# A nanobody against a BrnT family toxin

A tyrosine sits in a loop of the target, a bacterial BrnT family toxin, just ahead of a strand that carries an isoleucine and two acidic residues. It offers a binder both an aromatic ring and a polar backbone. What should a nanobody place against such a surface?

Target sequence: MRIRWHEPKRQQVLSQRQIDVAQLDELFELPYIEDQRNDDPEQYRVIGFAGGRLVSFIIEYREDQFGDFVWVVTAWHATLQEQRAYEREVY

Starting nanobody sequence: QLQLVESGGGLVQAGGSMRLSCAASGSILVFQMGWHRQAPGKQRELVAAISGGYTNYDDSVKGRFTISRDNTKNTVYLQMNSLKVEDTAVYYCARRIPGTKEYGYWGQGTQVTVSS

All structures and binding outcomes here come from computational prediction, not from measurement. Residues are numbered sequentially along each chain, without an antibody scheme.

At the start, the nanobody's CDR1 loop meets that tyrosine, target Y32, and CDR2 lies along target E34 and D35. CDR3 reaches target E34, E42, Y61 and D68, while the framework contacts target E89. Each design is made from the incumbent, the best design so far, and compared with it. Substitutions are always in the binder.

## The target strand and its neighbours

What happens with S51D in CDR2, together with R96H and T100D in CDR3?

Prediction: The design underperforms badly in silico, and no reliable pose emerges. In the incumbent, binder S51 hydrogen-bonds to the backbone of target E34, binder R96 forms a salt bridge with that glutamate, and binder T100 rests against target D68. Adding acids beside acids plausibly causes repulsion, though no substitution is isolated.

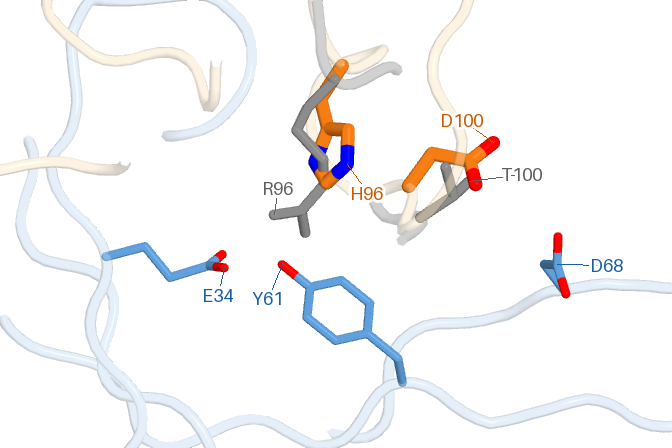
R96H and T100D laid onto the earlier pose, with old side chains gray, new ones orange, and target E34, Y61 and D68 blue. The close-ups each come from a single predicted structure, whose polar contacts are dashed; the description keeps to bonds found in a majority of the models.

How about Q32M in CDR1 with G53P in CDR2?

Prediction: The pair outperforms the start in silico and is carried forward. Methionine gives up glutamine's hydrogen bond to the target Y32 backbone but lies against Y32 and E34. Proline meets target A85 and E89, where glycine only grazed E89, and may also stiffen the loop. Either substitution could account for the gain.

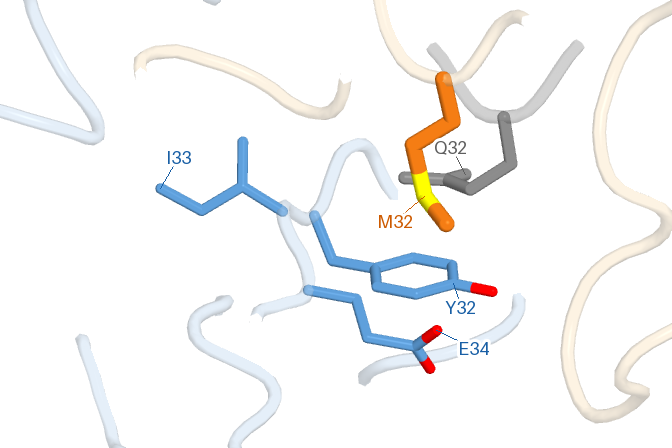
Q32M beside target Y32, I33 and E34.

What do S51G and G52R do in CDR2?

Prediction: They are expected to hurt greatly, and the binder cannot be placed with confidence. Binder S51 had bonded to the target E34 backbone, while binder G52 skimmed target I33 and E89. Losing the serine side chain, crowding in an arginine, or both may be responsible.

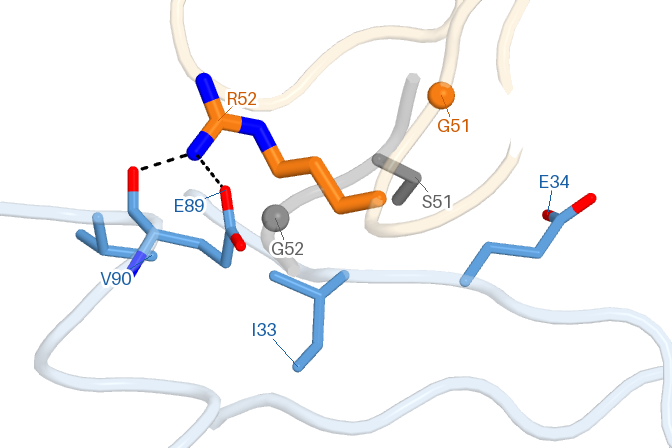
S51G and G52R near target I33, E34, E89 and V90.

Suppose each loop changes, with M32N in CDR1, Y54F in CDR2 and K101R in CDR3?

Prediction: This design outperforms the incumbent in silico and replaces it. Asparagine restores the hydrogen bond to the target Y32 backbone. Phenylalanine stays against target D35 but loses tyrosine's contact with target I33 and its hydrogen bond to target R45. Arginine, like lysine, pairs with target E42 and leans on Y61. The restored bond is a plausible cause, but the three share the credit.

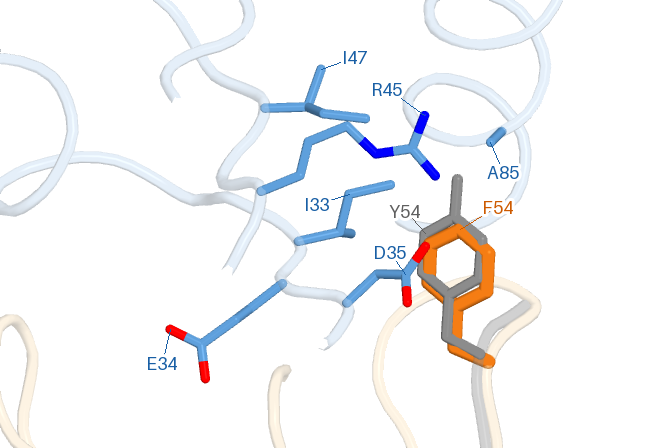
Y54F among target I33, E34, D35 and R45.

## The CDR3 and CDR2 contacts

What follows from R96I, I97L and P98A, all in CDR3?

Prediction: In silico, the design underperforms by a wide margin. Alanine keeps proline's contacts with target F28 and Y32, and position 97 had little contact to lose. Isoleucine, however, cannot replace the salt bridge from binder R96 to target E34. That loss is the likeliest cause, although loop shape may also matter.

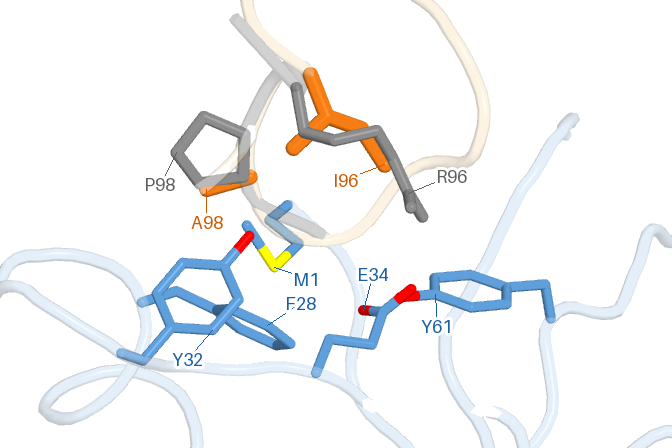
R96I and P98A with target F28, Y32, E34 and Y61.

And S51L in CDR2 with G99S in CDR3?

Prediction: These should hurt severely, and the modelled pose is unreliable. Leucine puts a bulky hydrocarbon where serine bonded to the target E34 backbone. Binder G99 had lightly brushed target M1, F28, Y32, Y61 and V70, so room may be short there too.

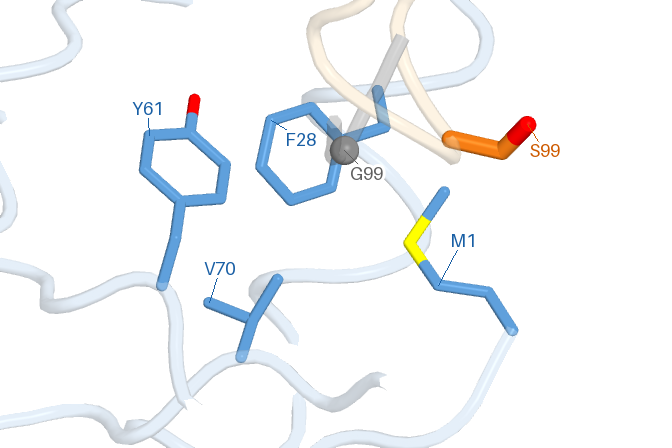
G99S laid onto the earlier pose, near target M1, F28, Y61 and V70.

What does F54L do by itself in CDR2?

Prediction: It underperforms heavily in silico. Both side chains touch target D35, so the local contacts explain little, though the framework loses contacts with target R88 and E89. A flat ring may cover this strand better than a branched chain does.

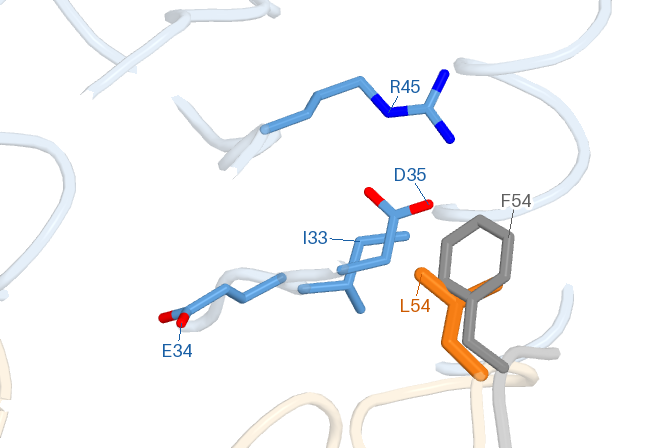
F54L beside target I33, E34, D35 and R45.

How does S51W in CDR2 fare alone?

Prediction: Tryptophan is expected to hurt greatly, leaving no dependable pose. Serine sat close enough to hydrogen-bond to the target E34 backbone, which suggests there is no space for a large indole ring.

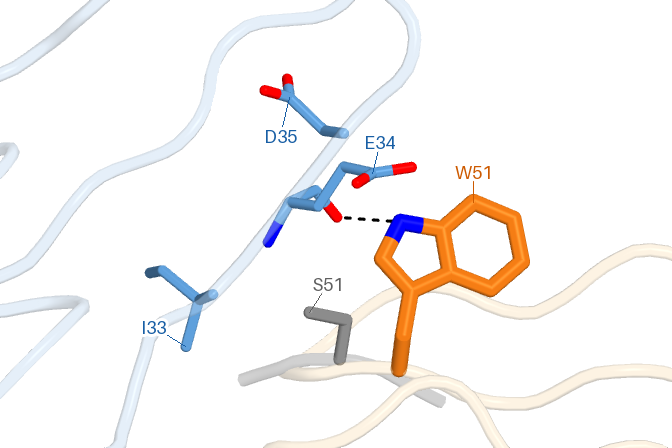
S51W next to target I33, E34 and D35.

What about P98L in CDR3?

Prediction: The design strongly underperforms in silico. Proline touched both target F28 and Y32, whereas leucine keeps only Y32. Proline's compact ring probably suits this aromatic pair and may hold the loop in shape.

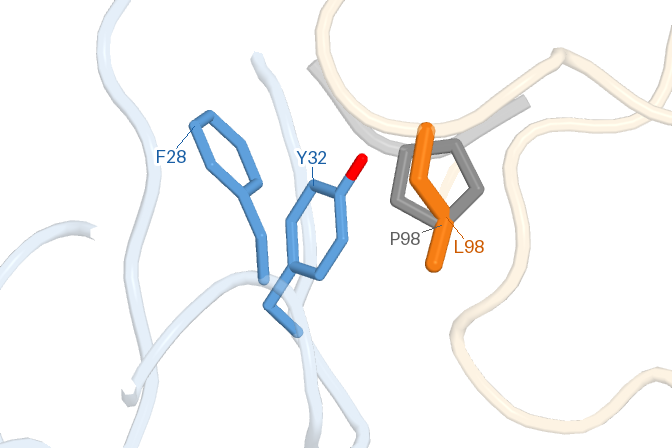
P98L with target F28 and Y32.

## Around target P31 and Y32

What comes of F31I in CDR1, S51H in CDR2 and G99R in CDR3?

Prediction: Together they are expected to hurt badly, and the binder's placement becomes uncertain. Binder F31 had rested on target P31 and Y32. The other substitutions add bulk at the target E34 backbone and near target F28 and Y61, so this says little about isoleucine itself.

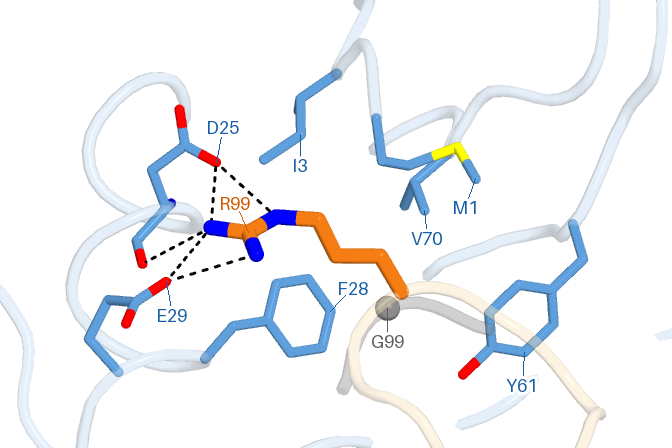
G99R among target M1, F28, Y61 and V70.

What if the only substitution is F31L in CDR1?

Prediction: Leucine outperforms phenylalanine in silico, and this design becomes the incumbent. It keeps the contacts with target P31 and Y32 and adds I33, E89 and V90. Binder P53 also gains target I33 and E89 while leaving A85. The smaller, branched side chain seems to fit better between the target's loop and helix.

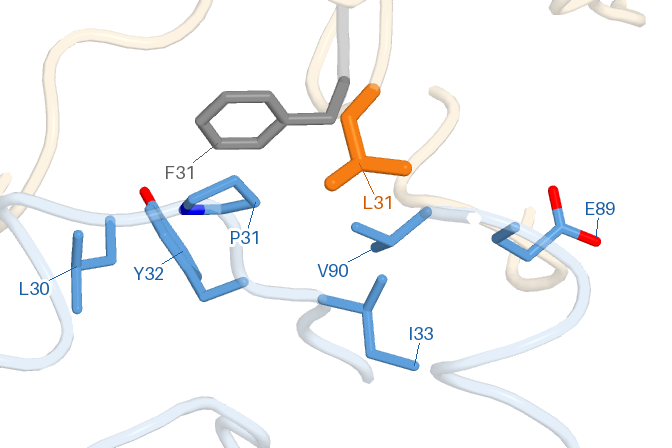
F31L amid target P31, Y32, I33, E89 and V90.

Where does L31F with N32P leave CDR1?

Prediction: The pair underperforms sharply in silico. Of leucine's partners, phenylalanine retains only target Y32. Proline touches that tyrosine too, but cannot donate a hydrogen bond to its backbone as asparagine can. Both losses probably contribute.

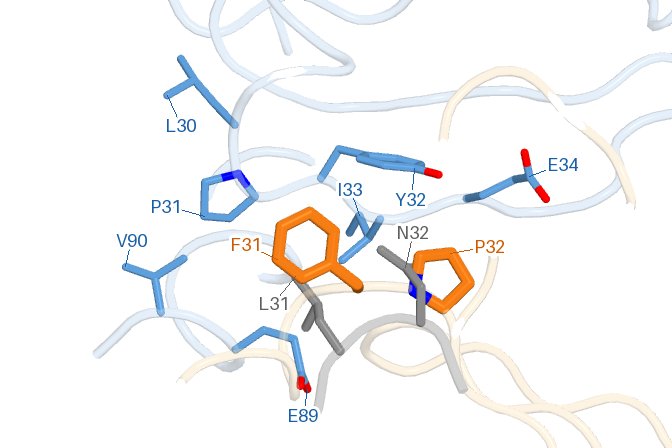
L31F and N32P near target P31, Y32, I33 and V90.

How do L31R in CDR1, F54Q in CDR2 and R101M in CDR3 combine?

Prediction: They are expected to hurt a great deal, with no trustworthy pose to inspect. Arginine brings charge into leucine's largely nonpolar niche, and glutamine removes the ring lying along target I33, E34 and D35. Methionine lacks the polar group for the hydrogen bond that binder R101 makes to target Y44 in the incumbent. Any of these could matter.

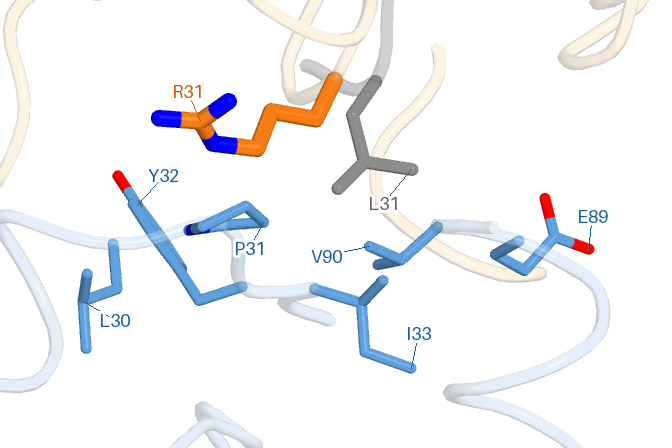
L31R with target P31, Y32, I33, E89 and V90.

## CDR1 and CDR2 along the strand and helix

What is the effect of G52A, P53G and F54N in CDR2?

Prediction: This design underperforms markedly in silico. Alanine gains contact with target I33, and glycine's backbone hydrogen-bonds to target E89. Yet proline's fit against both is gone, and asparagine only grazes target D35 where phenylalanine covered the strand. The new contacts apparently do not repay the lost ones.

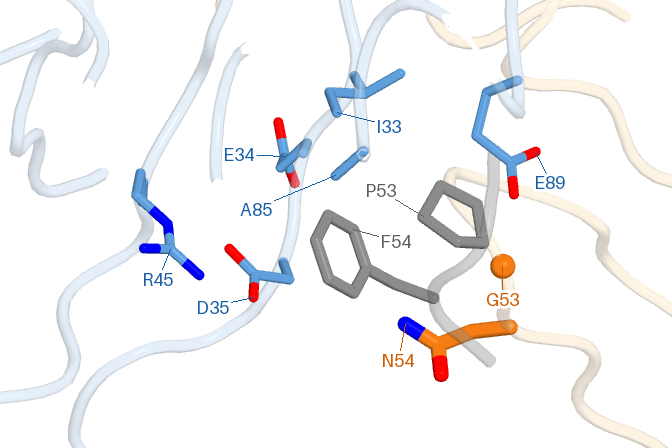
P53G and F54N beside target I33, E34, D35 and E89.

What does N32L alone do in CDR1?

Prediction: It is expected to hurt substantially. Leucine still lies against target Y32, but the hydrogen bond to its backbone disappears. That bond probably matters here, though the earlier methionine design advanced without it, perhaps because methionine is more flexible or because G53P compensated.

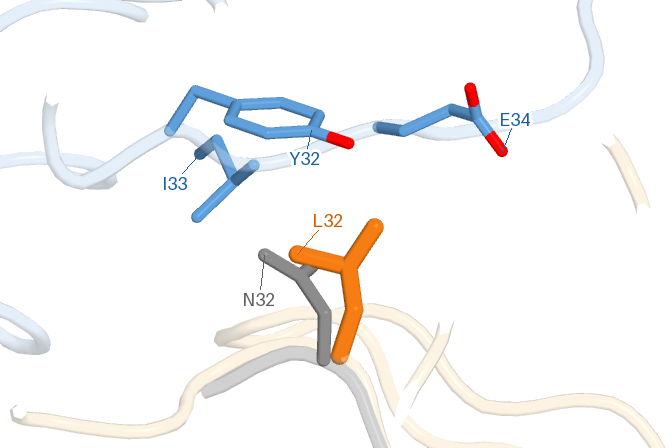
N32L beside target Y32, I33 and E34.

What about S51R in CDR2 paired with G99L in CDR3?

Prediction: The result underperforms severely in silico and yields no convincing pose. Large side chains replace a serine bonded to the target E34 backbone and a glycine close to target F28 and Y61. Crowding may outweigh any attraction between arginine and the acidic strand.

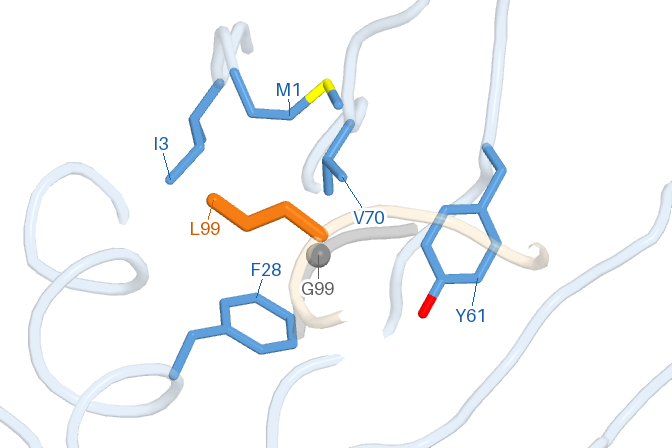
G99L near target M1, I3, F28, Y61 and V70.

How does L31F in CDR1 fare with P53G and N56E in CDR2?

Prediction: The combination is expected to hurt greatly. Phenylalanine loses leucine's contacts with target I33 and V90, and glycine merely skims target E89 where proline met both I33 and E89. Binder position 56 has no stable contact before or after. Looser packing is a likely cause, though the added charge cannot be excluded.

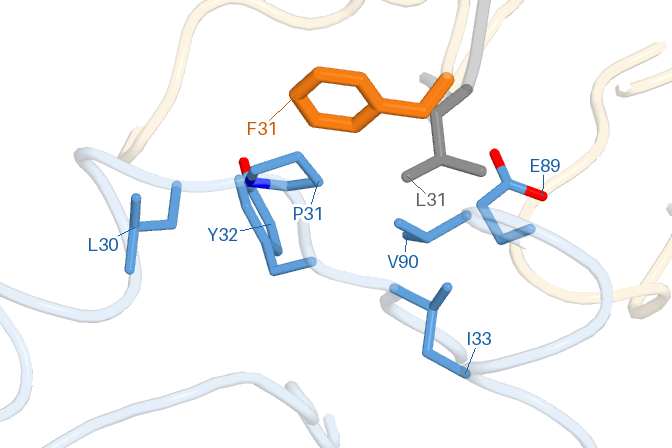
L31F among target P31, Y32, I33, E89 and V90.

## The whole interface

The best design overall is the incumbent that F31L established. It carries F31L, Q32N, G53P, Y54F and K101R relative to the start, which it far outperforms in silico, and its interface is predicted with confidence.

Final nanobody sequence: QLQLVESGGGLVQAGGSMRLSCAASGSILVLNMGWHRQAPGKQRELVAAISGPFTNYDDSVKGRFTISRDNTKNTVYLQMNSLKVEDTAVYYCARRIPGTREYGYWGQGTQVTVSS

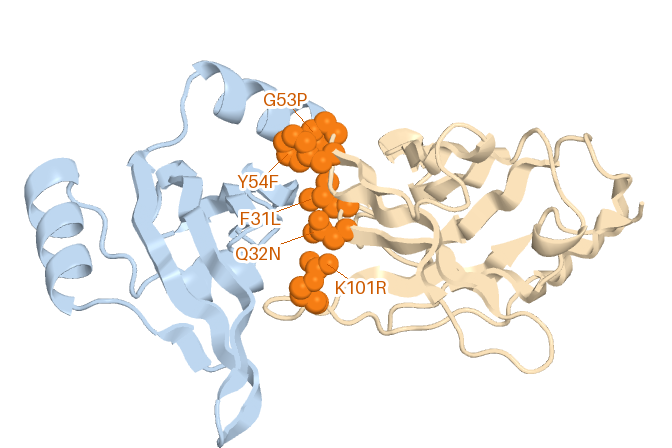
The final complex, with the target pale blue, the binder pale orange, and side chains that differ from the start as orange spheres.

So what does this target want from a binder? In CDR1, the predictions favor leucine over phenylalanine at 31, filling the space between target P31, Y32, I33, E89 and V90. At 32 they favor asparagine over leucine, probably for its hydrogen bond to the target Y32 backbone.

In CDR2, they favor a small, polar serine at 51 against the target E34 backbone and an aromatic ring at 54 along the strand. Proline at 53 meets target I33 and E89, though it is never tested alone.

In CDR3, they favor proline at 98 against target F28 and Y32. The best design also has arginine at 101 against target Y44 and Y61, and salt bridges from binder R96 to target E34 and from framework R69 to target E89, none of whose contributions is isolated.

The predictions argue against bulk at binder position 51 and against leucine at 32, 54 or 98. Less certainly, since these changes come only in combinations, they discourage enlarging binder G52 or G99, removing the charge of binder R96, or placing acids opposite the target's own.